# Designing an antibody against a spectrin calponin-homology domain

The target is the calponin-homology domain of human spectrin beta chain, non-erythrocytic 2.

Target sequence: AVQKKTFTKWVNSHLARVTCRVGDLYSDLRDGRNLLRLLEVLSGEILPKPTKGRMRIHCLENVDKALQFLKEQKVHLENMGSHDIVDGNHRLTLGLVWTIILRFQ

Starting Fv, with heavy (HC) and light (LC) chains each numbered sequentially: VH: QVQLVQSGAEVKKPGASVKVSCKASGYTFTRYIMNWMRQAPGQGLEWMGWIMIIFSLATYADKFQGRVTFTLDTSISTAYMELSRLRSDDTAVYYCARGYNVYHYYFDYWGQGTLVTVSS VL: DVVMTQSPLSLPVTLGQPASISCRSSQSLVDSNGRSYLHWYLQKPGQSPQLLIYLASKRASGVPDRFSGSGSGTDFTLKISRVEAEDVGVYYCMQTFQELPTFGQGTKLEIK

Predicted complex (target, then binder):
């Protein structure tokens, strides 16, 4: 609970620059769009455009784009896949955000 | 080589406070979580809490809430645990241990332990 | 609170023979992807605990392959295929699936 609050505040402090906000960390990262926006803000690089659509396959594609970018940034993602984020797995969603914090803060 | 070196044994009277240090080396201190455990003589392990070093954000087990404080000095890669209003049943060996990451939470390296004896 | 129950609490073993330690959790420790957040530690006499097994079955660095872990969900087992004198100590299971880590009460392994 404390981790969720702290991580949400950190994410929103960066997303504010692109007028985006996460209300519920576990649900609002599932479609991958906020992850891609966050990584663009943090890195200053242009990431692949999100796949349009609301189906599970589209969410998986977007999250995979984010995870591939992190792999290119030499970020190690132990025992984590796109489905963990799309399914809203609490522990692994926090783990992903933690890994991003460590890389970019 | 990851290493956690704790401060030496202490003898305290009831009502006093104790502050145990844990100096880390061989890794990037701020990238991990520091945990604190204790073990009363002849008994098992008890988790006291942890601190997320990058945010200086501590979480304490309910039993210790209000009596324990975790602090840091990141310039010397050192974590501290202070336990106040000591009682005789606080006599234990106190351990620091490194938490691998926030989503698997196992403790891969432990300090050597610090015996705190509370007696009148 | 998640209660971790070990059995046996005392385990005398003949050198060179196998040993088996059980750990049962009051709640499931497995996530949706099959990961079990159960870890095993050995505390040798006069020493601090050391990690043996993490995530139910993965050996920590430097741990001999005679140590193995198995199980999922609520029932877990640590096995030693051939006990050596250096294996003497107290074995603890620990869960980290629920928000507060909890330890089993310990199993003291002795050479008889």
């Amino acid at each position: 609970a404390v981790q969720k609050k702290t991580f949400t505040k950190w994410v929103n402090s960066h997303l504010a620059r692109v007028t985006c906000r996460v209300g519920d960390l576990y649900s609002d990262l599932r479609d991958g769009r906020n992850l891609l926006r966050l990584l663009e803000v943090l890195s200053g690089e242009i990431l692949p455009k999100p796949t349009k659509g609301r189906m599970r396959i589209h969410c998986l594609e977007n999250v995979d784009k984010a995870l591939q970018f992190l792999k290119e940034q030499k970020v190690h993602l132990e025992n984590m896949g796109s489905h963990d984020i799309v399914d809203g797995n609490h522990r692994l969603t926090l783990g992903l955000v933690w890994t991003i914090i460590l890389r970019f803060q | 080589q990851v290493q956690l070196v704790q401060s030496g044994a202490e003898v305290k009277k009831p009502g006093a406070s104790v502050k145990v240090s844990c100096k880390a080396s061989g890794y990037t201190f701020t990238r991990y979580i520091m945990n604190w455990m204790r073990q009363a003589p002849g008994q098992g392990l008890e988790w006291m809490g942890w601190i997320m070093i990058i945010f200086s954000l501590a979480t304490y087990a309910d039993k210790f809430q209000g009596r324990v404080t975790f602090t840091l000095d990141t310039s010397i890669s050192t974590a501290y645990m202070e336990l106040s209003r000591l009682r005789s049943d606080d006599t234990a060996v106190y351990y620091c241990a490194r938490g691998y990451n926030v989503y698997h939470y196992y403790f891969d390296y432990w300090g050597q332990g610090t015996l705190v004896t509370v007696s009148s | 609170d998640v209660v971790m129950t070990q059995s046996p609490l005392s385990l005398p073993v003949t050198l060179g023979q196998p040993a088996s330690i059980s750990c049962r959790s009051s709640q499931s420790l497995v996530d949706s992807n099959g990961r079990s957040y159960l870890h095993w530690y050995l505390q040798k006499p006069g020493q601090s605990p050391q990690l043996l097994i993490y995530l139910a079955s993965k050996r920590a660095s430097g741990v001999p392959d005679r140590f193995s872990g198995s199980g999922s969900g609520t029932d877990f087992t640590l096995k030693i295929s051939r006990v050596e004198a250096e294996d003497v100590g107290v074995y603890y299971c620990m869960q980290t699936f629920q928000e507060l880590p909890t330890f089993g009460q310990g199993t003291k392994l002795e050479i008889k």

All structures and binding effects here are computed predictions, not experimental findings.

## The heavy-chain loops and LC CDR3

HC Val102 rests on target Trp98, LC Leu55 grazes target Asn79, and HC Tyr103 contacts target Glu78, Met80, Arg91, Leu92 and Gly95. Does HC p.Val102Ile/p.Tyr103Gln with LC p.Leu55Tyr improve binding?

No, predicted binding is worse. No reliable pose emerges, so the cause stays open.

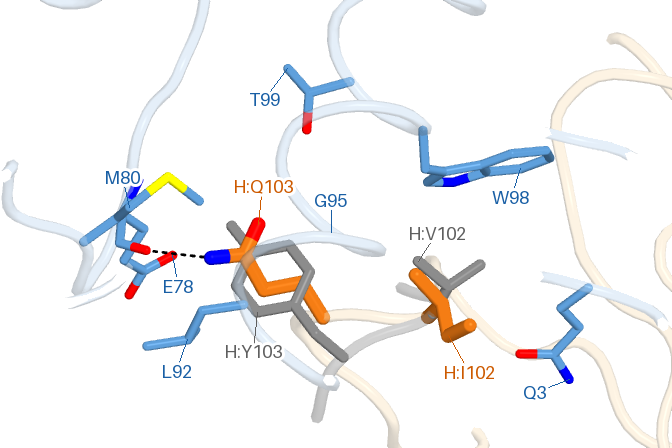
HC p.Val102Ile/p.Tyr103Gln near target Glu78, Met80 and Trp98, with old side chains gray, new ones orange and target residues blue. Only one of the repeated predictions is pictured each time, with dashes for its possible hydrogen bonds; the discussion ignores those that don't recur across predictions.

HC Arg31 lies against target Leu102, HC Trp50 brushes target Gln3, and HC Phe55 nestles among target Thr6, Phe7, Trp10 and Ile101. Is HC p.Arg31Leu/p.Trp50Leu/p.Phe55Tyr a good idea or a bad one?

A bad one: computed binding drops sharply, and the pose becomes uncertain. An added hydroxyl may suit that largely nonpolar patch poorly, though this step alone cannot tell us.

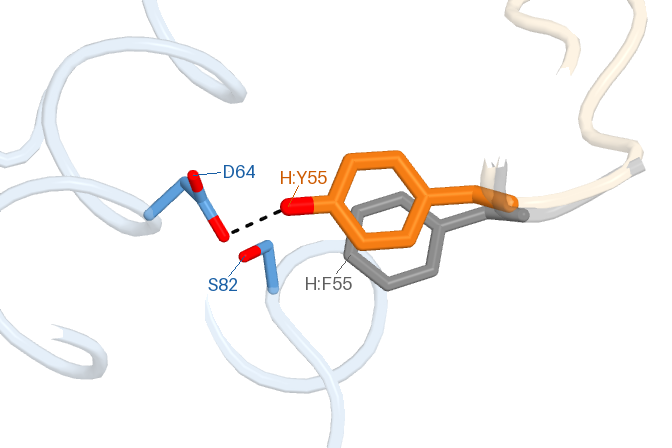
HC p.Phe55Tyr with target Asp64 and Ser82, the old binder overlaid on the new pose.

LC Asp31 skims target Asn89, while the LC Thr96 backbone hydrogen-bonds to target Arg91. Should LC p.Asp31Gly/p.Thr96Trp go forward?

No, it seems to undermine predicted binding, leaving no dependable pose. Glycine might loosen its loop, or tryptophan might crowd target Arg91.

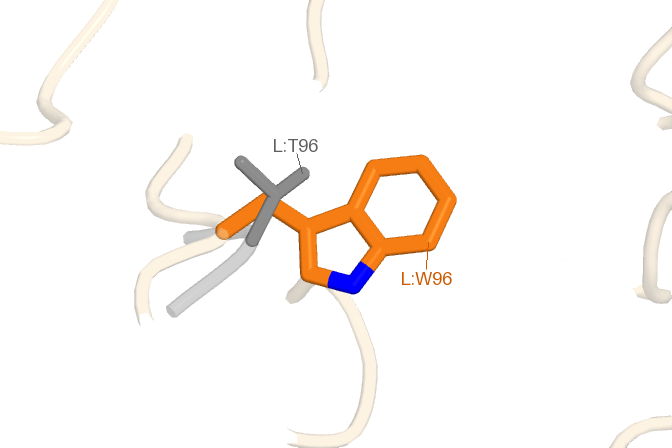
LC p.Thr96Trp, with no target residue close enough to draw.

HC Trp50 and HC Tyr105 lightly touch target Gln3 and Arg91 respectively, and HC Tyr103 fits against the patch around target Leu92. After HC p.Trp50Tyr/p.Tyr103Asp/p.Tyr105Glu, how does the binder compare with the parent sequence, the best design so far?

It is predicted to bind worse and cannot be placed confidently. Stripping water from two new carboxylates could be costly.

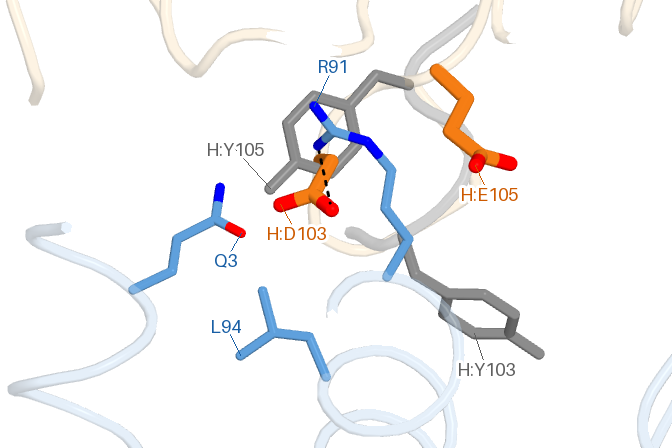
HC p.Tyr103Asp/p.Tyr105Glu with target Gln3, Arg91 and Leu94, the old binder overlaid on the new pose.

Return to HC Arg31, on target Leu102, and HC Trp50, just reaching target Gln3. What is your call on HC p.Arg31Leu/p.Trp50Leu: keep, cut or indifferent?

Indifferent: modelled binding is flat, so the parent sequence stays. HC Leu31 still meets target Leu102, while HC Leu50 has no steady partner. This implicates HC p.Phe55Tyr in the earlier large loss, since nothing else separates the two variants.

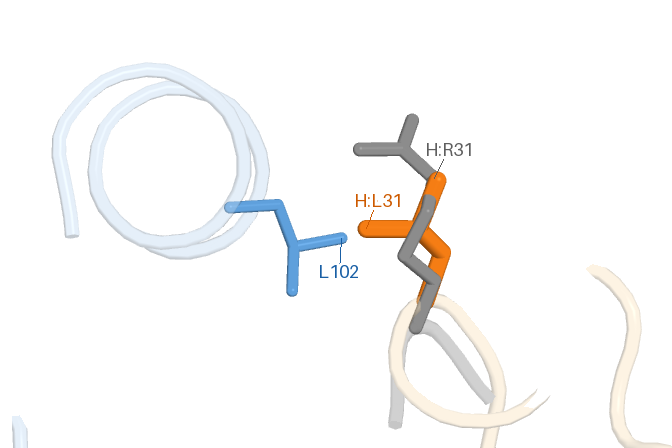
HC p.Arg31Leu beside target Leu102.

## The CDR1 loops and their neighbours

LC Ser32 grazes target Asn89, and LC Asn33 hydrogen-bonds to target His83 and Asp84. Does LC p.Ser32Asn/p.Asn33Arg help?

Yes, predicted binding goes up, and this becomes the parent sequence. LC Arg33 leans on target His83 and forms a salt bridge with target Asp87, while LC Asn32 makes only glancing contacts. The bridge plausibly outweighs repulsion from nearby target Arg56, although neither mutation is tested alone.

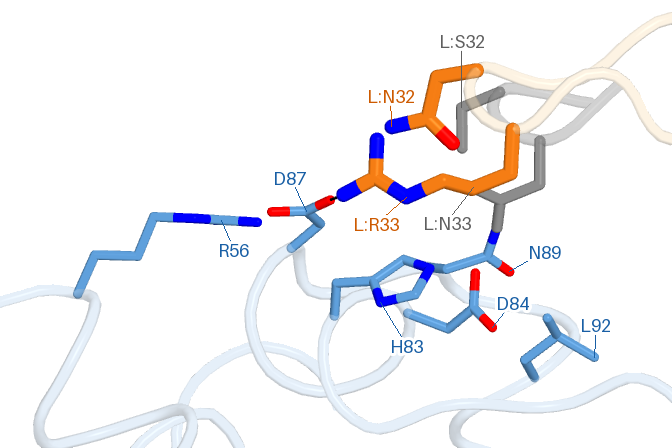
LC p.Ser32Asn/p.Asn33Arg near target Arg56, His83, Asp87 and Asn89.

HC Arg31 hydrogen-bonds to the target Leu102 backbone, HC Asn101 meets target Trp98, and LC Lys58 brushes target Asn79. Is HC p.Arg31Phe/p.Asn101Pro with LC p.Lys58His a good idea or a bad one?

Neither, really: computed binding holds steady, and the mutations are dropped. Both new HC residues preserve the packing, while LC His58 has no lasting contact. The pose shifts, with gains and losses elsewhere that may cancel.

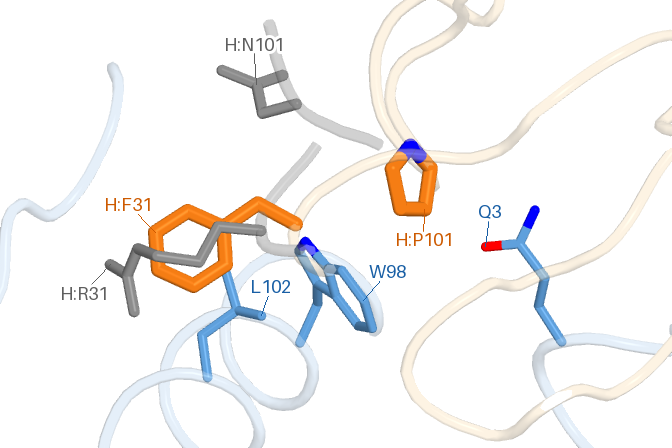
HC p.Arg31Phe/p.Asn101Pro near target Gln3, Trp98 and Leu102.

## Around target Arg91

HC Tyr103 and LC Tyr37 both press against target Arg91, and LC Arg35 pairs with target Asp84. Should we adopt HC p.Tyr103Trp with LC p.Arg35Ser/p.Tyr37Gln?

No, expected binding falls steeply, without a trustworthy pose. Losing a salt bridge, removing one ring and enlarging another could each contribute.

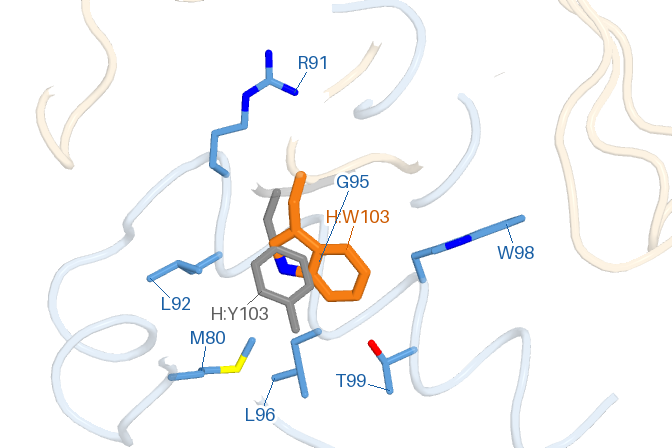
HC p.Tyr103Trp among target Met80, Arg91, Leu92 and Trp98.

HC Phe55 sits against target Thr6, Phe7 and Ile101, while the backbones of LC Thr96 and LC Phe97 hold target Arg91. How does HC p.Phe55Gln with LC p.Thr96Trp/p.Phe97Glu compare with the parent sequence?

It is predicted to bind far worse, and its placement is unresolved. Glutamine, like tyrosine earlier, may be too polar here, but the LC mutations could share the blame.

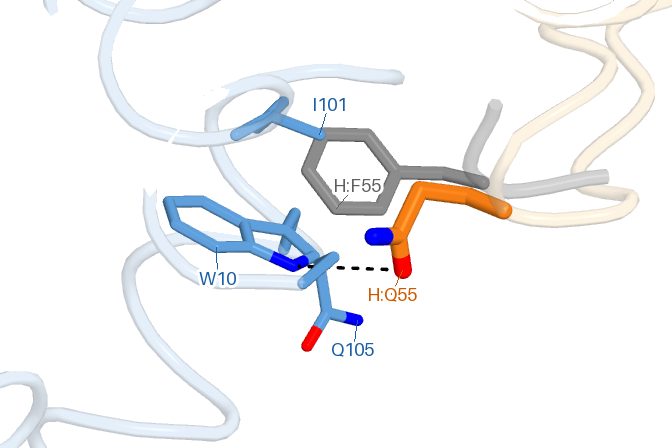
HC p.Phe55Gln with target Trp10, Ile101 and Gln105, the old binder overlaid on the new pose.

HC Tyr105 and LC Tyr37 lie against target Arg91, and framework residue LC Tyr54 skims target Glu78. Do we keep or cut HC p.Tyr105Trp with LC p.Tyr37Glu/p.Tyr54Lys?

Cut: modelled binding worsens, with no firm pose to explain why. Placing an acid near an arginine evidently guarantees nothing.

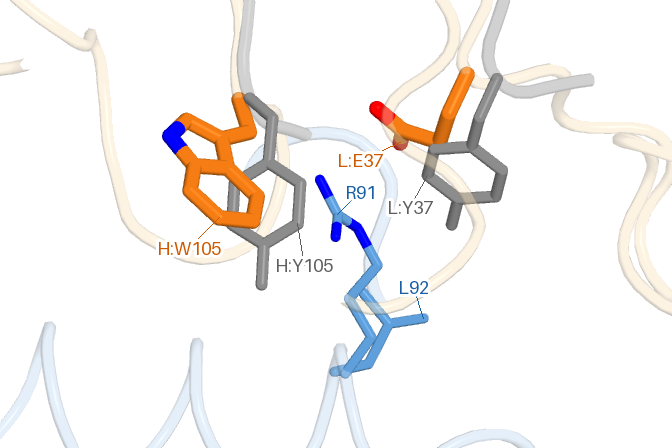
HC p.Tyr105Trp and LC p.Tyr37Glu near target Arg91 and Leu92.

HC Tyr103 hydrogen-bonds to target Glu78 and Arg91 amid broad packing, and LC Arg33 bridges to target Asp87. Does HC p.Tyr103Ala with LC p.Arg33Asp strengthen binding?

No, predicted binding weakens. HC Ala103 touches only target Leu92. LC Asp33 hydrogen-bonds to target Asn89 but sits near target Asp84, so charge repulsion, the lost bridge or reduced packing may be responsible.

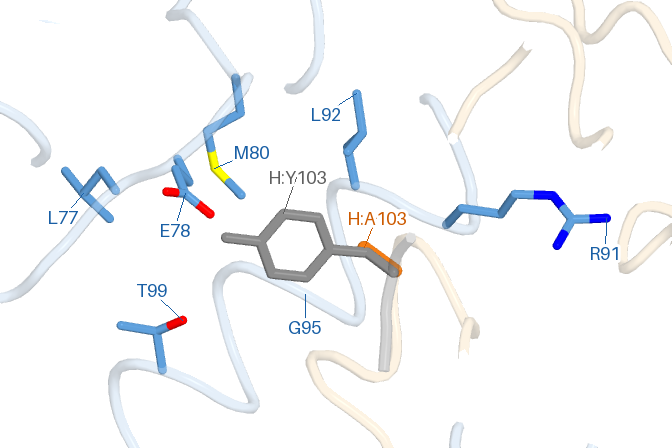
HC p.Tyr103Ala near target Glu78, Met80, Arg91 and Leu92.

LC Arg33 pairs with target Asp87, while LC Tyr37 and the LC Thr96 backbone engage target Arg91. Is LC p.Arg33Ser/p.Tyr37Phe/p.Thr96Asp a good idea?

No, computed affinity plunges, and no convincing pose remains. Losing the salt bridge or the tyrosine hydroxyl might matter, but the effects cannot be separated.

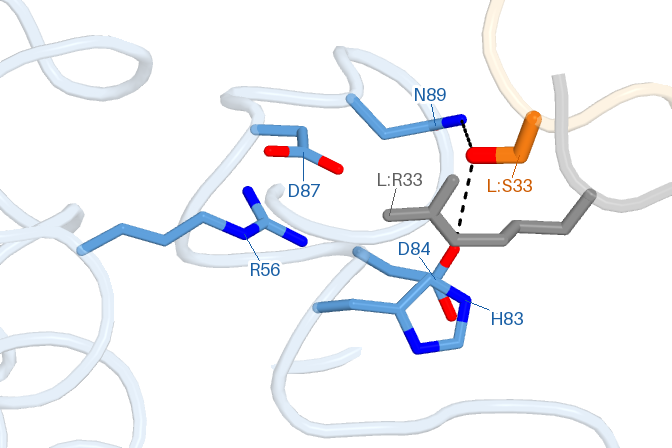
LC p.Arg33Ser near target His83, Asp84 and Asp87.

HC Leu57 covers target Val2 and Thr6, while HC Tyr103 and LC Thr96 both offer backbone hydrogen bonds to target Arg91. Should HC p.Leu57Val/p.Tyr103Ala with LC p.Thr96Asp go forward?

Yes, it seems to boost predicted binding, and all three join the parent sequence. Both backbone bonds survive, LC Asp96 adds a salt bridge to target Arg91, and HC Val57 touches its partners more lightly. The bridge may offset the lost tyrosine packing. Two of these mutations also appear in losing steps, so their company matters.

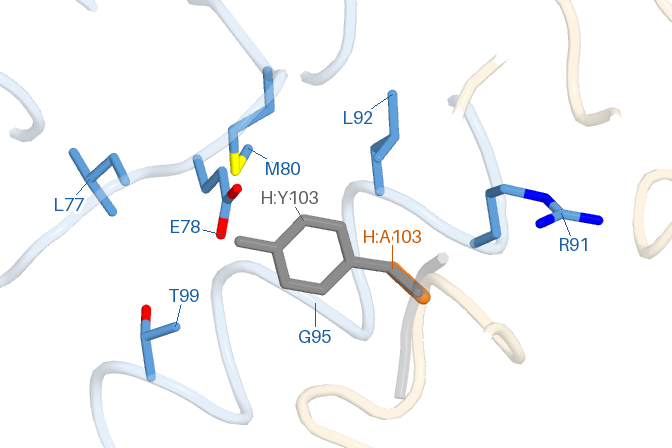
HC p.Tyr103Ala with target Glu78, Met80, Arg91 and Gly95.

## Target Trp98 and the light-chain contacts

HC Met52 contacts target Gln3, Phe7 and Trp98, and HC Ile54 meets target Trp98 and Gln105. How does HC p.Met52Ile/p.Ile54Leu compare with the parent sequence?

It is expected to bind comparably and is not retained. The replacements keep those contacts except target Gln3, suggesting that similar nonpolar side chains do much the same job.

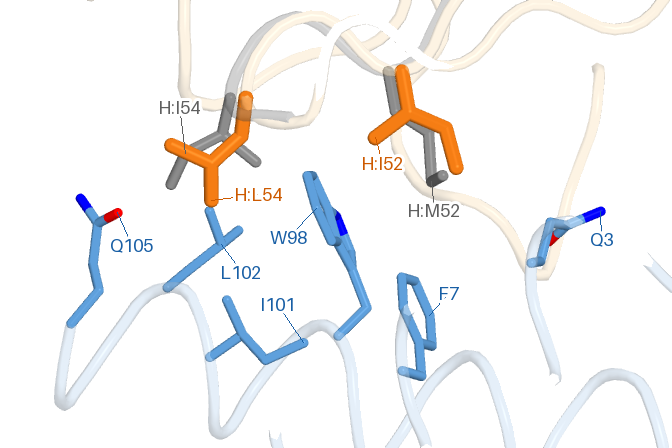
HC p.Met52Ile/p.Ile54Leu near target Phe7, Trp98 and Gln105.

HC Ile54 still rests on target Trp98 and Gln105, while HC Tyr100 only grazes target His76, Glu78 and Trp98. Do we keep or cut HC p.Ile54Leu/p.Tyr100Glu?

Keep: predicted binding improves greatly, giving a new parent sequence. The HC Glu100 backbone hydrogen-bonds to target Trp98, which HC Phe55 now also touches, and HC Leu54 retains target Gln105. The loops may seat better. The preceding step hints that the glutamate matters, but does not isolate it.

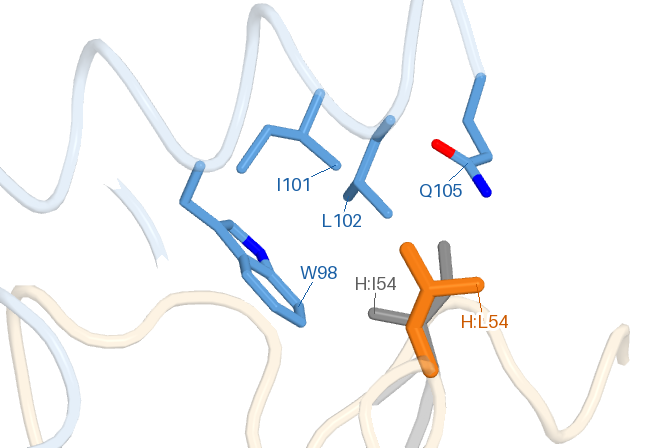
HC p.Ile54Leu near target Trp98, Ile101, Leu102 and Gln105.

LC Lys58 now hydrogen-bonds to target Asn79, and the LC Phe97 backbone to target Arg91. Does LC p.Lys58Leu/p.Phe97Asp improve binding?

No, modelled binding stays about the same, and the parent sequence stands. LC Leu58 merely brushes target Asn79. LC Asp97 keeps the backbone bond, which probably needs no particular side chain.

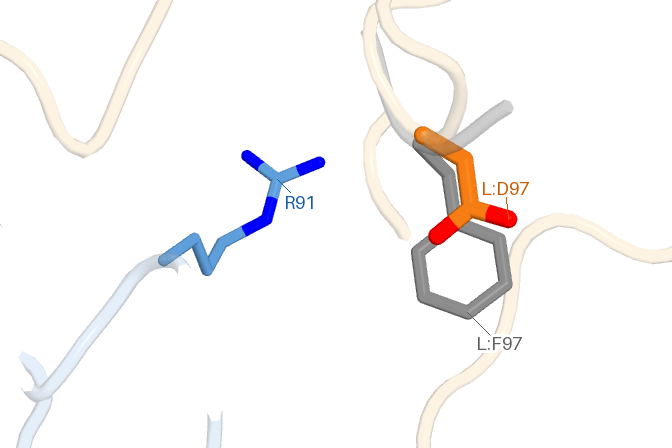
LC p.Phe97Asp beside target Arg91.

## The whole interface

The best design combines HC p.Ile54Leu/p.Leu57Val/p.Tyr100Glu/p.Tyr103Ala with LC p.Ser32Asn/p.Asn33Arg/p.Thr96Asp. Its interface is confidently modelled, and it is predicted to bind far better than the start.

Its sequence: VH: QVQLVQSGAEVKKPGASVKVSCKASGYTFTRYIMNWMRQAPGQGLEWMGWIMILFSVATYADKFQGRVTFTLDTSISTAYMELSRLRSDDTAVYYCARGENVAHYYFDYWGQGTLVTVSS VL: DVVMTQSPLSLPVTLGQPASISCRSSQSLVDNRGRSYLHWYLQKPGQSPQLLIYLASKRASGVPDRFSGSGSGTDFTLKISRVEAEDVGVYYCMQDFQELPTFGQGTKLEIK

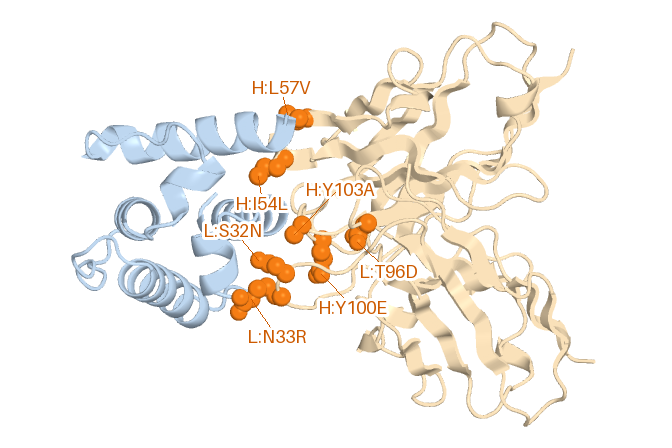
The final complex, target pale blue and binder pale orange, with side chains that differ from the start as orange spheres.

So what does this target want? The predictions favor nonpolar side chains against target Phe7, Trp10, Trp98 and Ile101, supplied by HC Met52, HC Val102 and especially HC Phe55. They favor a backbone hydrogen bond from HC Glu100 to target Trp98, and a cradle for target Arg91 built from LC Asp96's charge, LC Tyr37's ring and the backbones of LC 96, LC 97 and HC 103. In that setting, alanine suffices at HC 103.

They also favor arginines at LC 33 and LC 35, near target His83, Asp84 and Asp87, although of these two only LC Arg35 retains its salt bridge in the final model. They argue against added polarity at HC 55 and, with less certainty because the mutations come in groups, against tryptophan at LC 96 or replacing LC Tyr37 or either of those arginines.